# Replacements in a minibinder against MraZ

The target is the transcriptional regulator MraZ from the Microgenomates group.

Target sequence: MGKSGEDYYKLKEDRVFFGEYSISFAKEKNRLALPAKIRKQIEDKEIVLTRGFDGCVSGYGKKEWQKSASKQLEIPITEKQGRNIRRYLFSRATIVKYDQQGRAVIPQPLIDYAQLKSEIVVVGAGDHFEIWDKNKWQKYLNTHQYFYKQRSNI

Starting binder sequence: GPPTEEDLAEIAQTRADLQQDKEELIAIFQDKMANSDGNIAAEYQGMMDAQMKVVAKGFAELDALEAQ

Folding the sequences together gives this model.
Amino acid sequence: MGKSGEDYYKLKEDRVFFGEYSISFAKEKNRLALPAKIRKQIEDKEIVLTRGFDGCVSGYGKKEWQKSASKQLEIPITEKQGRNIRRYLFSRATIVKYDQQGRAVIPQPLIDYAQLKSEIVVVGAGDHFEIWDKNKWQKYLNTHQYFYKQRSNI
Amino acid sequence: GPPTEEDLAEIAQTRADLQQDKEELIAIFQDKMANSDGNIAAEYQGMMDAQMKVVAKGFAELDALEAQ
Repeated sequence: MGKSGEDYYKLKEDRVFFGEYSISFAKEKNRLALPAKIRKQIEDKEIVLTRGFDGCVSGYGKKEWQKSASKQLEIPITEKQGRNIRRYLFSRATIVKYDQQGRAVIPQPLIDYAQLKSEIVVVGAGDHFEIWDKNKWQKYLNTHQYFYKQRSNI
Repeated sequence: GPPTEEDLAEIAQTRADLQQDKEELIAIFQDKMANSDGNIAAEYQGMMDAQMKVVAKGFAELDALEAQ
């Protein structure tokens, strides 16, 4: 009865990625430095990178990826959709560690999928973060400018 | 009620598909382990082991449907 309320507050307080950070991508080394505020939410300097919706790279802390994957894996493996989701999730997910300065090497397939160039944006998206090509991020924002202006009447 | 002939054919097809998907999942994880350092390779091994348990449970569910 009261446990769902406690779980809600704990989840909301413990693991939230915030902010938008423009950074350089070292293309010759396939490397970027994760912002310090993103790294504060990550244990053991370990992240899971995968294909995000809309052509970005999604990044998760280990526990957050497990939680997200578990929800998608609730579809039984005896169903075609359940098997398709498993192949998609595991084939595209890559475990990456970053160094003391927060530098992570991004797998080439994800760089190609997201079309990452020399300038990128890291965006907090709540339970995960996203890595965008800077130009694609600007285009995404411009396309949705009408929606955001209506909602930002604060 | 007991499975019809059409049900049994569908179960057989699902079993064949699950076997193929099991092999594909193993290949995915083996490739990731081969391209990873020891600690990360061990994490992929753990993920593969967990998925093999899910596969085994799936086969058991198909066995139960056949035996209705």

All structures and binding outcomes here are computed predictions, and none comes from an experiment.

## V55M and E61N

Problem: Is the predicted effect of V55M with E61N on affinity positive, negative, or null?

Solution: Negative. In the binder's second helix, Val55 rests against target Ile77, while Glu61 only grazes target Thr78. With both replaced, the binder cannot be placed reliably. Methionine may be too long here, but neither replacement is tested alone. The starting design remains the template, the best design so far, on which the next is built.

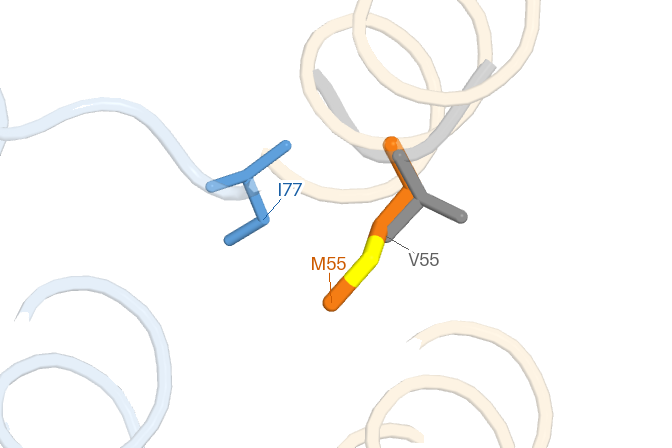
V55M beside target Ile77, with the old side chain gray, the new one orange and target residues blue. These views use one predicted model apiece and draw its polar contacts as dashes; the discussion ignores those that don't recur across predictions.

## Y44V

Problem: How does Y44V alter the way the binder is predicted to recognise the target?

Solution: Recognition worsens. Binder Tyr44, in helix 2, lies against target Ile95 and hydrogen-bonds to its backbone. Valine has neither the reach nor the hydroxyl for that bond, which may explain why no dependable binding arrangement emerges.

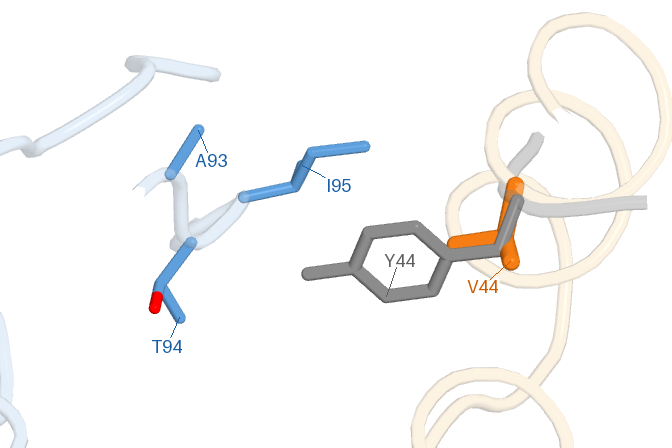
Y44V laid onto the template's pose, near target Ala93, Thr94 and Ile95.

## N39D

Problem: In which direction does N39D push predicted binding?

Solution: Upward. Asn39, in binder helix 2, only brushes target Lys97, whereas aspartate forms a salt bridge with it. The two side chains are nearly the same size, so the added negative charge probably supplies the gain. N39D enters the template.

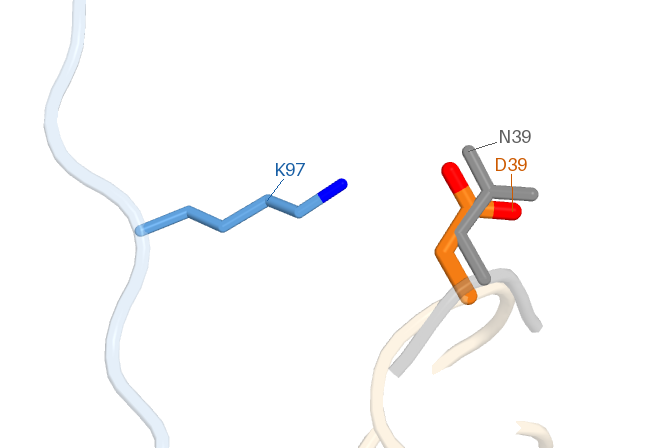
N39D beside target Lys97.

## E43Y

Problem: Is E43Y positive, negative, or null for computed affinity?

Solution: Negative. Glu43, in binder helix 2, touches target Ile95 and forms a salt bridge with target Lys62, though it sits near the like charge of target Glu46. Tyrosine leaves the binder's placement uncertain. Removing the repulsion apparently does not repay losing the bridge and fitting in a bulky ring.

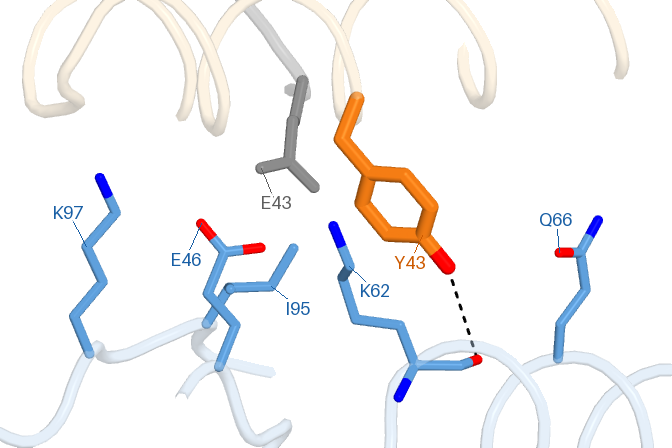
E43Y among target Glu46, Lys62, Gln66, Ile95 and Lys97.

## E24R, I28L and E43Q

Problem: How do E24R, I28L and E43Q alter modelled recognition?

Solution: Recognition worsens. In binder helix 1, Glu24's salt bridge to target Arg87 gives way to two neighbouring positive charges. Binder Leu28 keeps isoleucine's contacts with target Phe90 and Ser91, but not Arg87. In helix 2, Gln43 hydrogen-bonds to target Glu46 and Lys62 in place of the charged interactions. The charge reversal is a plausible culprit, although it is not isolated.

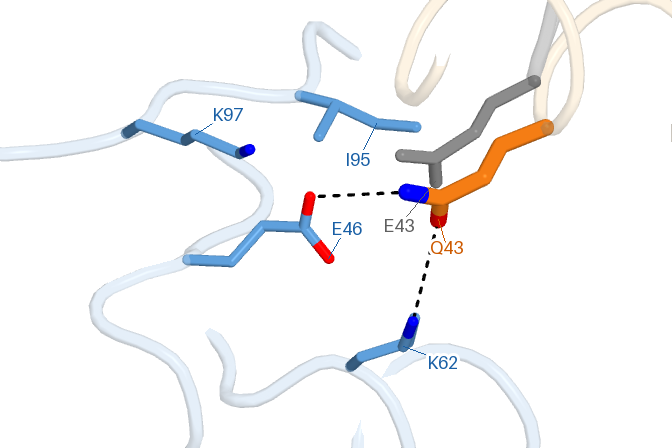
E43Q with target Glu46, Lys62, Ile95 and Lys97.

## D17Q

Problem: Which way does D17Q move expected binding?

Solution: Sharply downward. Asp17, in binder helix 1, forms a salt bridge with target Arg83. Glutamine can offer hydrogen bonds but no charge, and the design has no trustworthy docked structure. This suggests that the charge pair anchors this end of the helix.

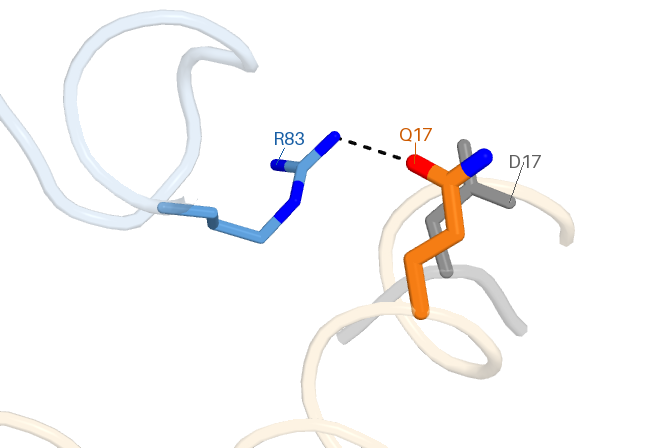
D17Q beside target Arg83.

## D17P, Y44V and G58H

Problem: Is the combined effect of D17P, Y44V and G58H on predicted affinity positive, negative, or null?

Solution: Strongly negative. The binder gives up the side chains that bond to target Arg83 and Ile95, and no convincing complex results. Proline also tends to disrupt helices, while histidine adds bulk where binder Gly58, in helix 2, skims target Ile77 and Thr78. Any of these could contribute.

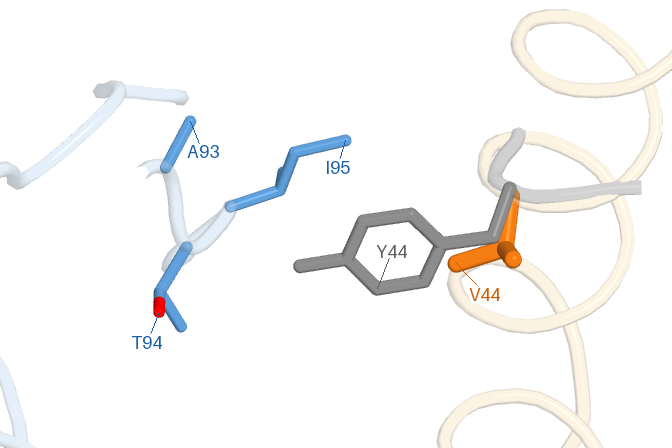
Y44V superimposed on the template's pose, with target Ala93, Thr94 and Ile95.

## L18I

Problem: What does L18I do to predicted recognition?

Solution: Recognition is essentially unchanged. Leu18, in binder helix 1, contacts target Ile77, and isoleucine reaches Thr78 as well. Elsewhere, contacts appear with target Trp65 and Leu73, while some packing against Arg86 and Arg87 disappears. Gains and losses seem to cancel, and the template keeps leucine.

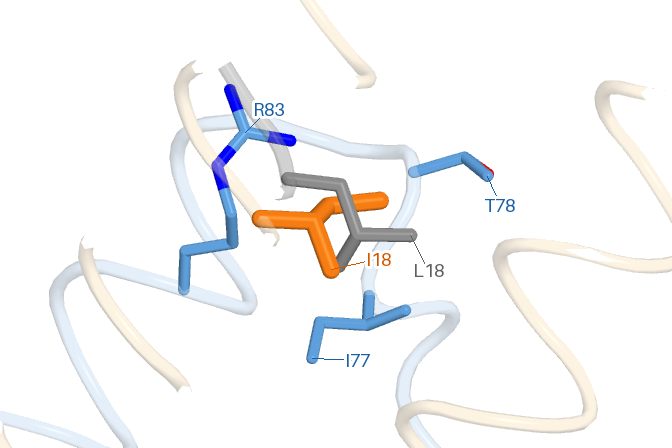
L18I near target Ile77, Thr78 and Arg83.

## D17I, F29Y and E43A

Problem: In which direction do D17I, F29Y and E43A push computed binding?

Solution: Far downward. The binder loses the acids that pair with target Arg83 and Lys62, and gains a hydroxyl on the helix 1 ring that meets target Phe90. Its position becomes unclear. Losing a salt bridge from each helix could suffice, so this says little about F29Y itself.

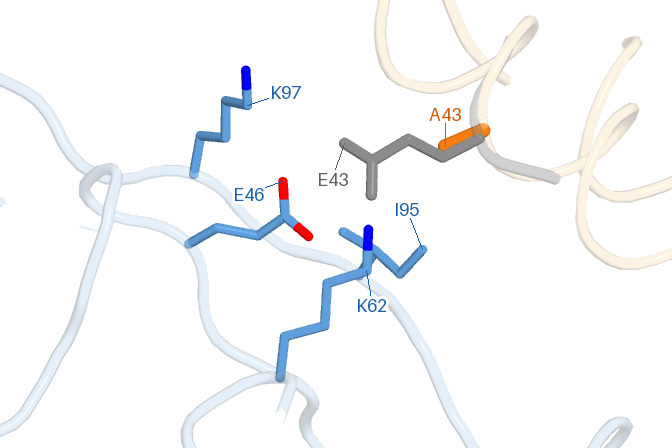
E43A laid onto the template's pose, among target Glu46, Lys62, Ile95 and Lys97.

## D21Q

Problem: Does D21Q have a positive, negative, or null effect on modelled affinity?

Solution: Positive. Asp21, in binder helix 1, forms salt bridges with target Arg83 and Arg87. Glutamine surrenders them but still leans on Arg83, hydrogen-bonds to its backbone and reaches target Ile77. Binder Met47 also gains contact with target Trp65 and Phe90. Position 21 appears to value close fit over charge. D21Q joins N39D in the template.

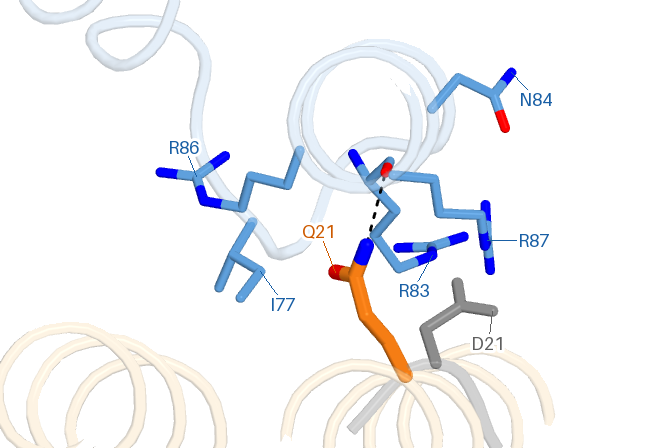
D21Q among target Ile77, Arg83, Asn84, Arg86 and Arg87.

## L18E

Problem: How is L18E expected to alter recognition?

Solution: Recognition worsens greatly. Glutamate at binder position 18 still touches target Ile77 and even forms a salt bridge with target Arg86. However, the binder shifts, separating its Asp17 from target Arg83 and its Thr14 from target Thr78. A charge at this hydrophobic position seems to disturb more than its new bridge is worth.

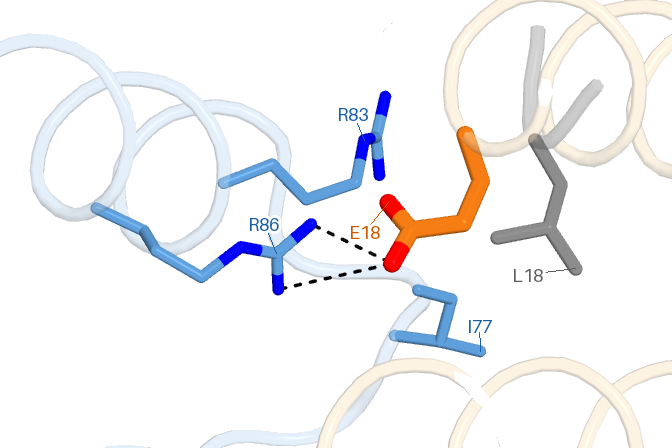
L18E with target Ile77, Arg83 and Arg86.

## F29W

Problem: Which way does F29W push predicted binding?

Solution: Steeply downward. Phe29, in binder helix 1, sits against target Phe90. Tryptophan is also aromatic, yet the binder finds no well-defined seat on the target. The larger double ring may not fit the available space.

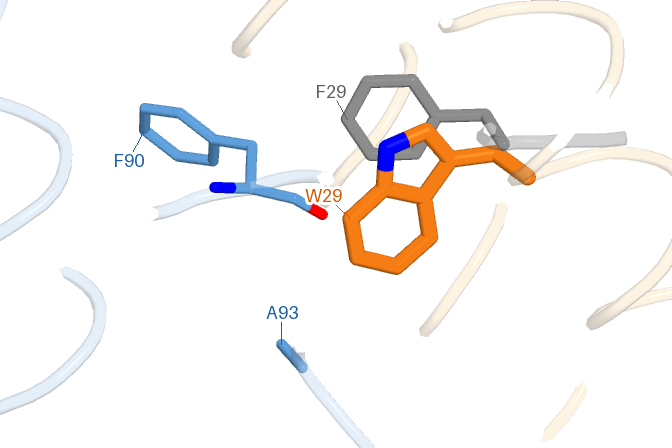
F29W near target Phe90 and Ala93.

## Y44F

Problem: Is the effect of Y44F on computed affinity positive, negative, or null?

Solution: Strongly negative. Phenylalanine keeps the ring that binder Tyr44 sets against target Ile95 and removes only the hydroxyl, yet the complex can no longer be modelled reliably. Together with Y44V, this points to the hydrogen bond to the target's backbone as the feature that matters.

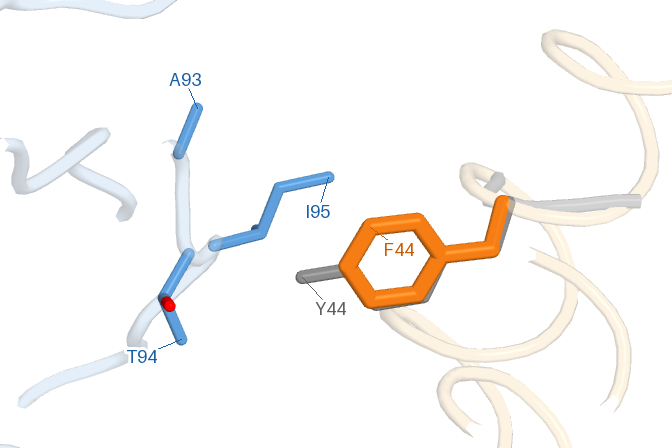
Y44F overlaid on the template's pose, beside target Ala93, Thr94 and Ile95.

## F29M

Problem: How does F29M change modelled recognition?

Solution: Recognition becomes much worse. Methionine touches target Phe90, as binder Phe29 does, so the contacts do not explain the loss. Since tryptophan also fares badly, the site may need phenylalanine's particular size and flat shape.

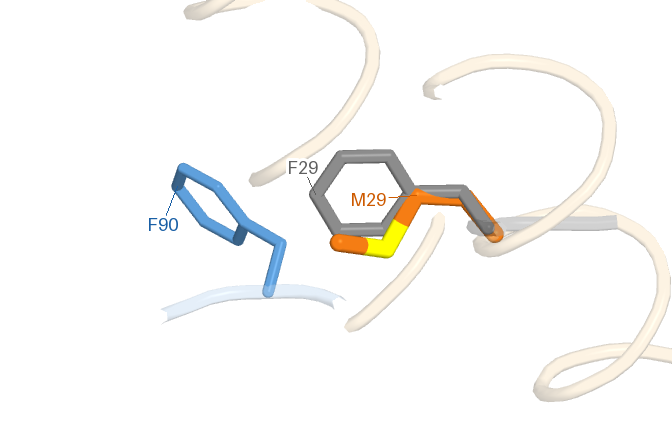
F29M beside target Phe90.

## I28A

Problem: In which direction does I28A move expected binding?

Solution: Far downward. Ile28, in binder helix 1, covers target Phe90 and Ser91, while alanine makes no lasting contact. Binder Met47 also trades target Trp65 and Phe90 for Ile95. A lone methyl group probably leaves a gap in this hydrophobic patch.

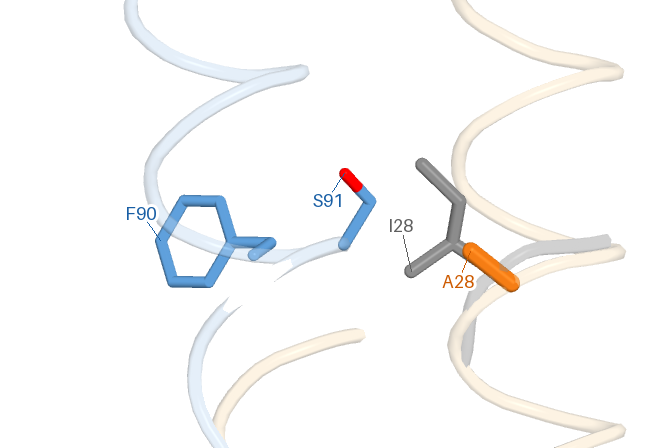
I28A near target Phe90 and Ser91.

## L18I and Q21Y

Problem: Are L18I and Q21Y together positive, negative, or null for predicted affinity?

Solution: Positive. Binder Ile18 touches target Thr78 as well as Ile77. Binder Tyr21 loses glutamine's backbone hydrogen bond but extends its packing from target Ile77 and Arg83 to Arg86 and Arg87, whose long side chains offer surface for a ring. L18I is neutral on an earlier template, which hints at a role for tyrosine without isolating it. Both replacements enter the template.

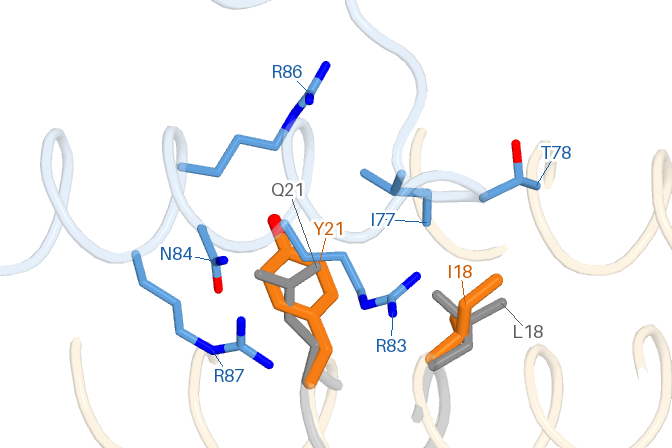
Q21Y and L18I with target Ile77, Thr78, Arg83, Arg86 and Arg87.

## K32A

Problem: How does K32A alter computed recognition?

Solution: Recognition worsens. Lys32, in binder helix 1, hydrogen-bonds to the backbone of target Phe90, Ser91 and Ala93. Alanine has no persistent contact with the target. Lysine's long reach and amino group suit exposed backbone carbonyls, and renewed contact between binder Ile28 and target Phe90 seemingly cannot make up for them.

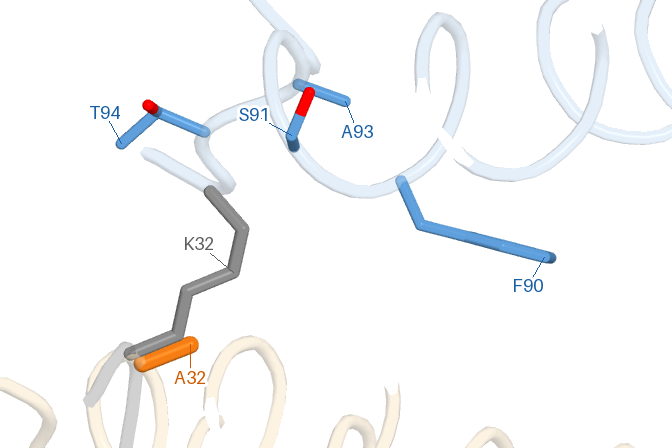
K32A beside target Phe90, Ser91, Ala93 and Thr94.

## Y21L, K53A and G58A

Problem: Which way do Y21L, K53A and G58A push modelled binding?

Solution: Upward. Binder Leu21 keeps tyrosine's contacts with target Ile77, Arg83, Arg86 and Arg87, so a ring seems unnecessary. In binder helix 2, Ala58 settles against target Ile77, which glycine only skims, while position 53 stays clear of the target before and after. Alanine also favours a helix more than glycine does. The credit cannot be divided, and all three replacements join the template.

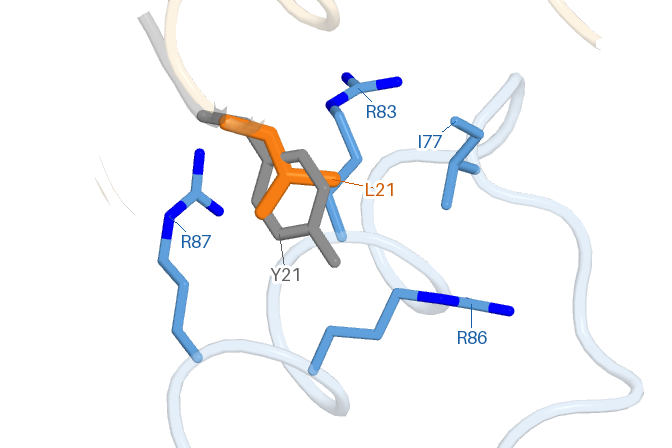
Y21L among target Ile77, Arg83, Arg86 and Arg87.

## L21E, L25E and V54E

Problem: Is the effect of L21E, L25E and V54E on expected affinity positive, negative, or null?

Solution: Strongly negative. Binder Leu21 lies among target Ile77 and the nearby arginines, binder Leu25 meets target Phe90, and Val54 in helix 2 meets target Ile77. With glutamates there, no credible binding mode appears. The arginines might seem to invite acids, but burying charges in place of hydrophobic side chains probably costs too much. The template stands.

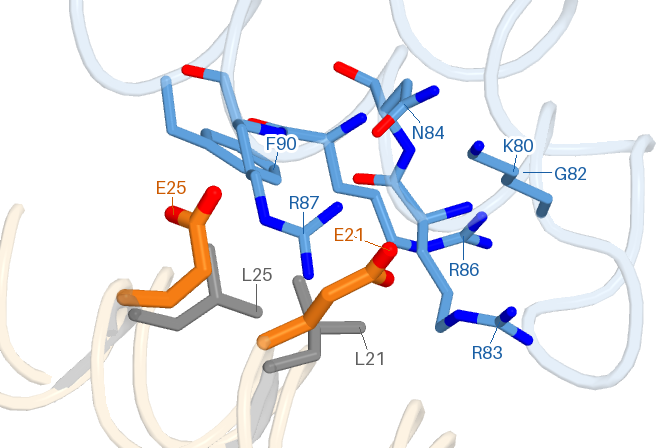
L21E and L25E laid onto the template's pose, near target Arg83, Arg86, Arg87 and Phe90.

## The final design: L18I, D21L, N39D, K53A and G58A

The best design overall is the template formed by Y21L, K53A and G58A, which also inherits N39D and L18I. It is predicted to bind far better than the starting design, and its interface is modelled with confidence.

Final binder sequence: GPPTEEDLAEIAQTRADIQQLKEELIAIFQDKMANSDGDIAAEYQGMMDAQMAVVAKAFAELDALEAQ

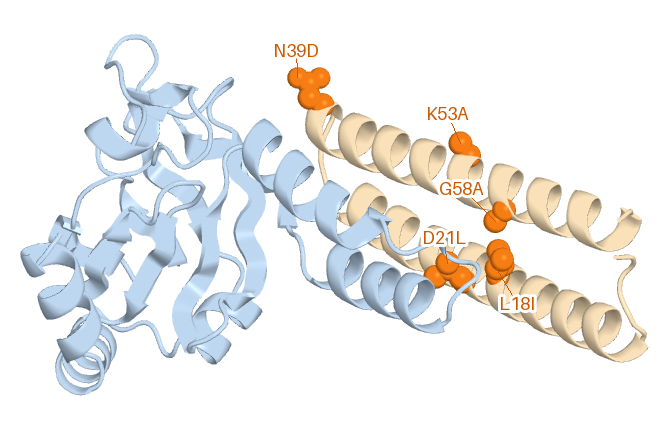
The whole final complex, with the target pale blue, the binder pale orange and side chains that differ from the start as orange spheres.

## What MraZ wants from a binder

The predictions favour hydrophobic contact around target Ile77, supplied by binder Ile18, Leu21, Val54, Val55 and Ala58, and around target Phe90, supplied by binder Leu25, Ile28 and Phe29. Position 21 does best with an uncharged side chain that packs broadly, despite the arginines around it.

They also favour specific polar anchors. Binder Asp17, Glu24, Asp39 and Glu43 pair with target Arg83, Arg87, Lys97 and Lys62 respectively, although Glu24 is never tested alone. Binder Lys32 and Tyr44 supply an amino group and a hydroxyl that bond to the target's backbone.

By the same predictions, a binder should avoid removing those anchors, shrinking Ile28 to alanine, exchanging Phe29 for a larger or more flexible side chain, or placing glutamate in its hydrophobic face, even where a new salt bridge is within reach.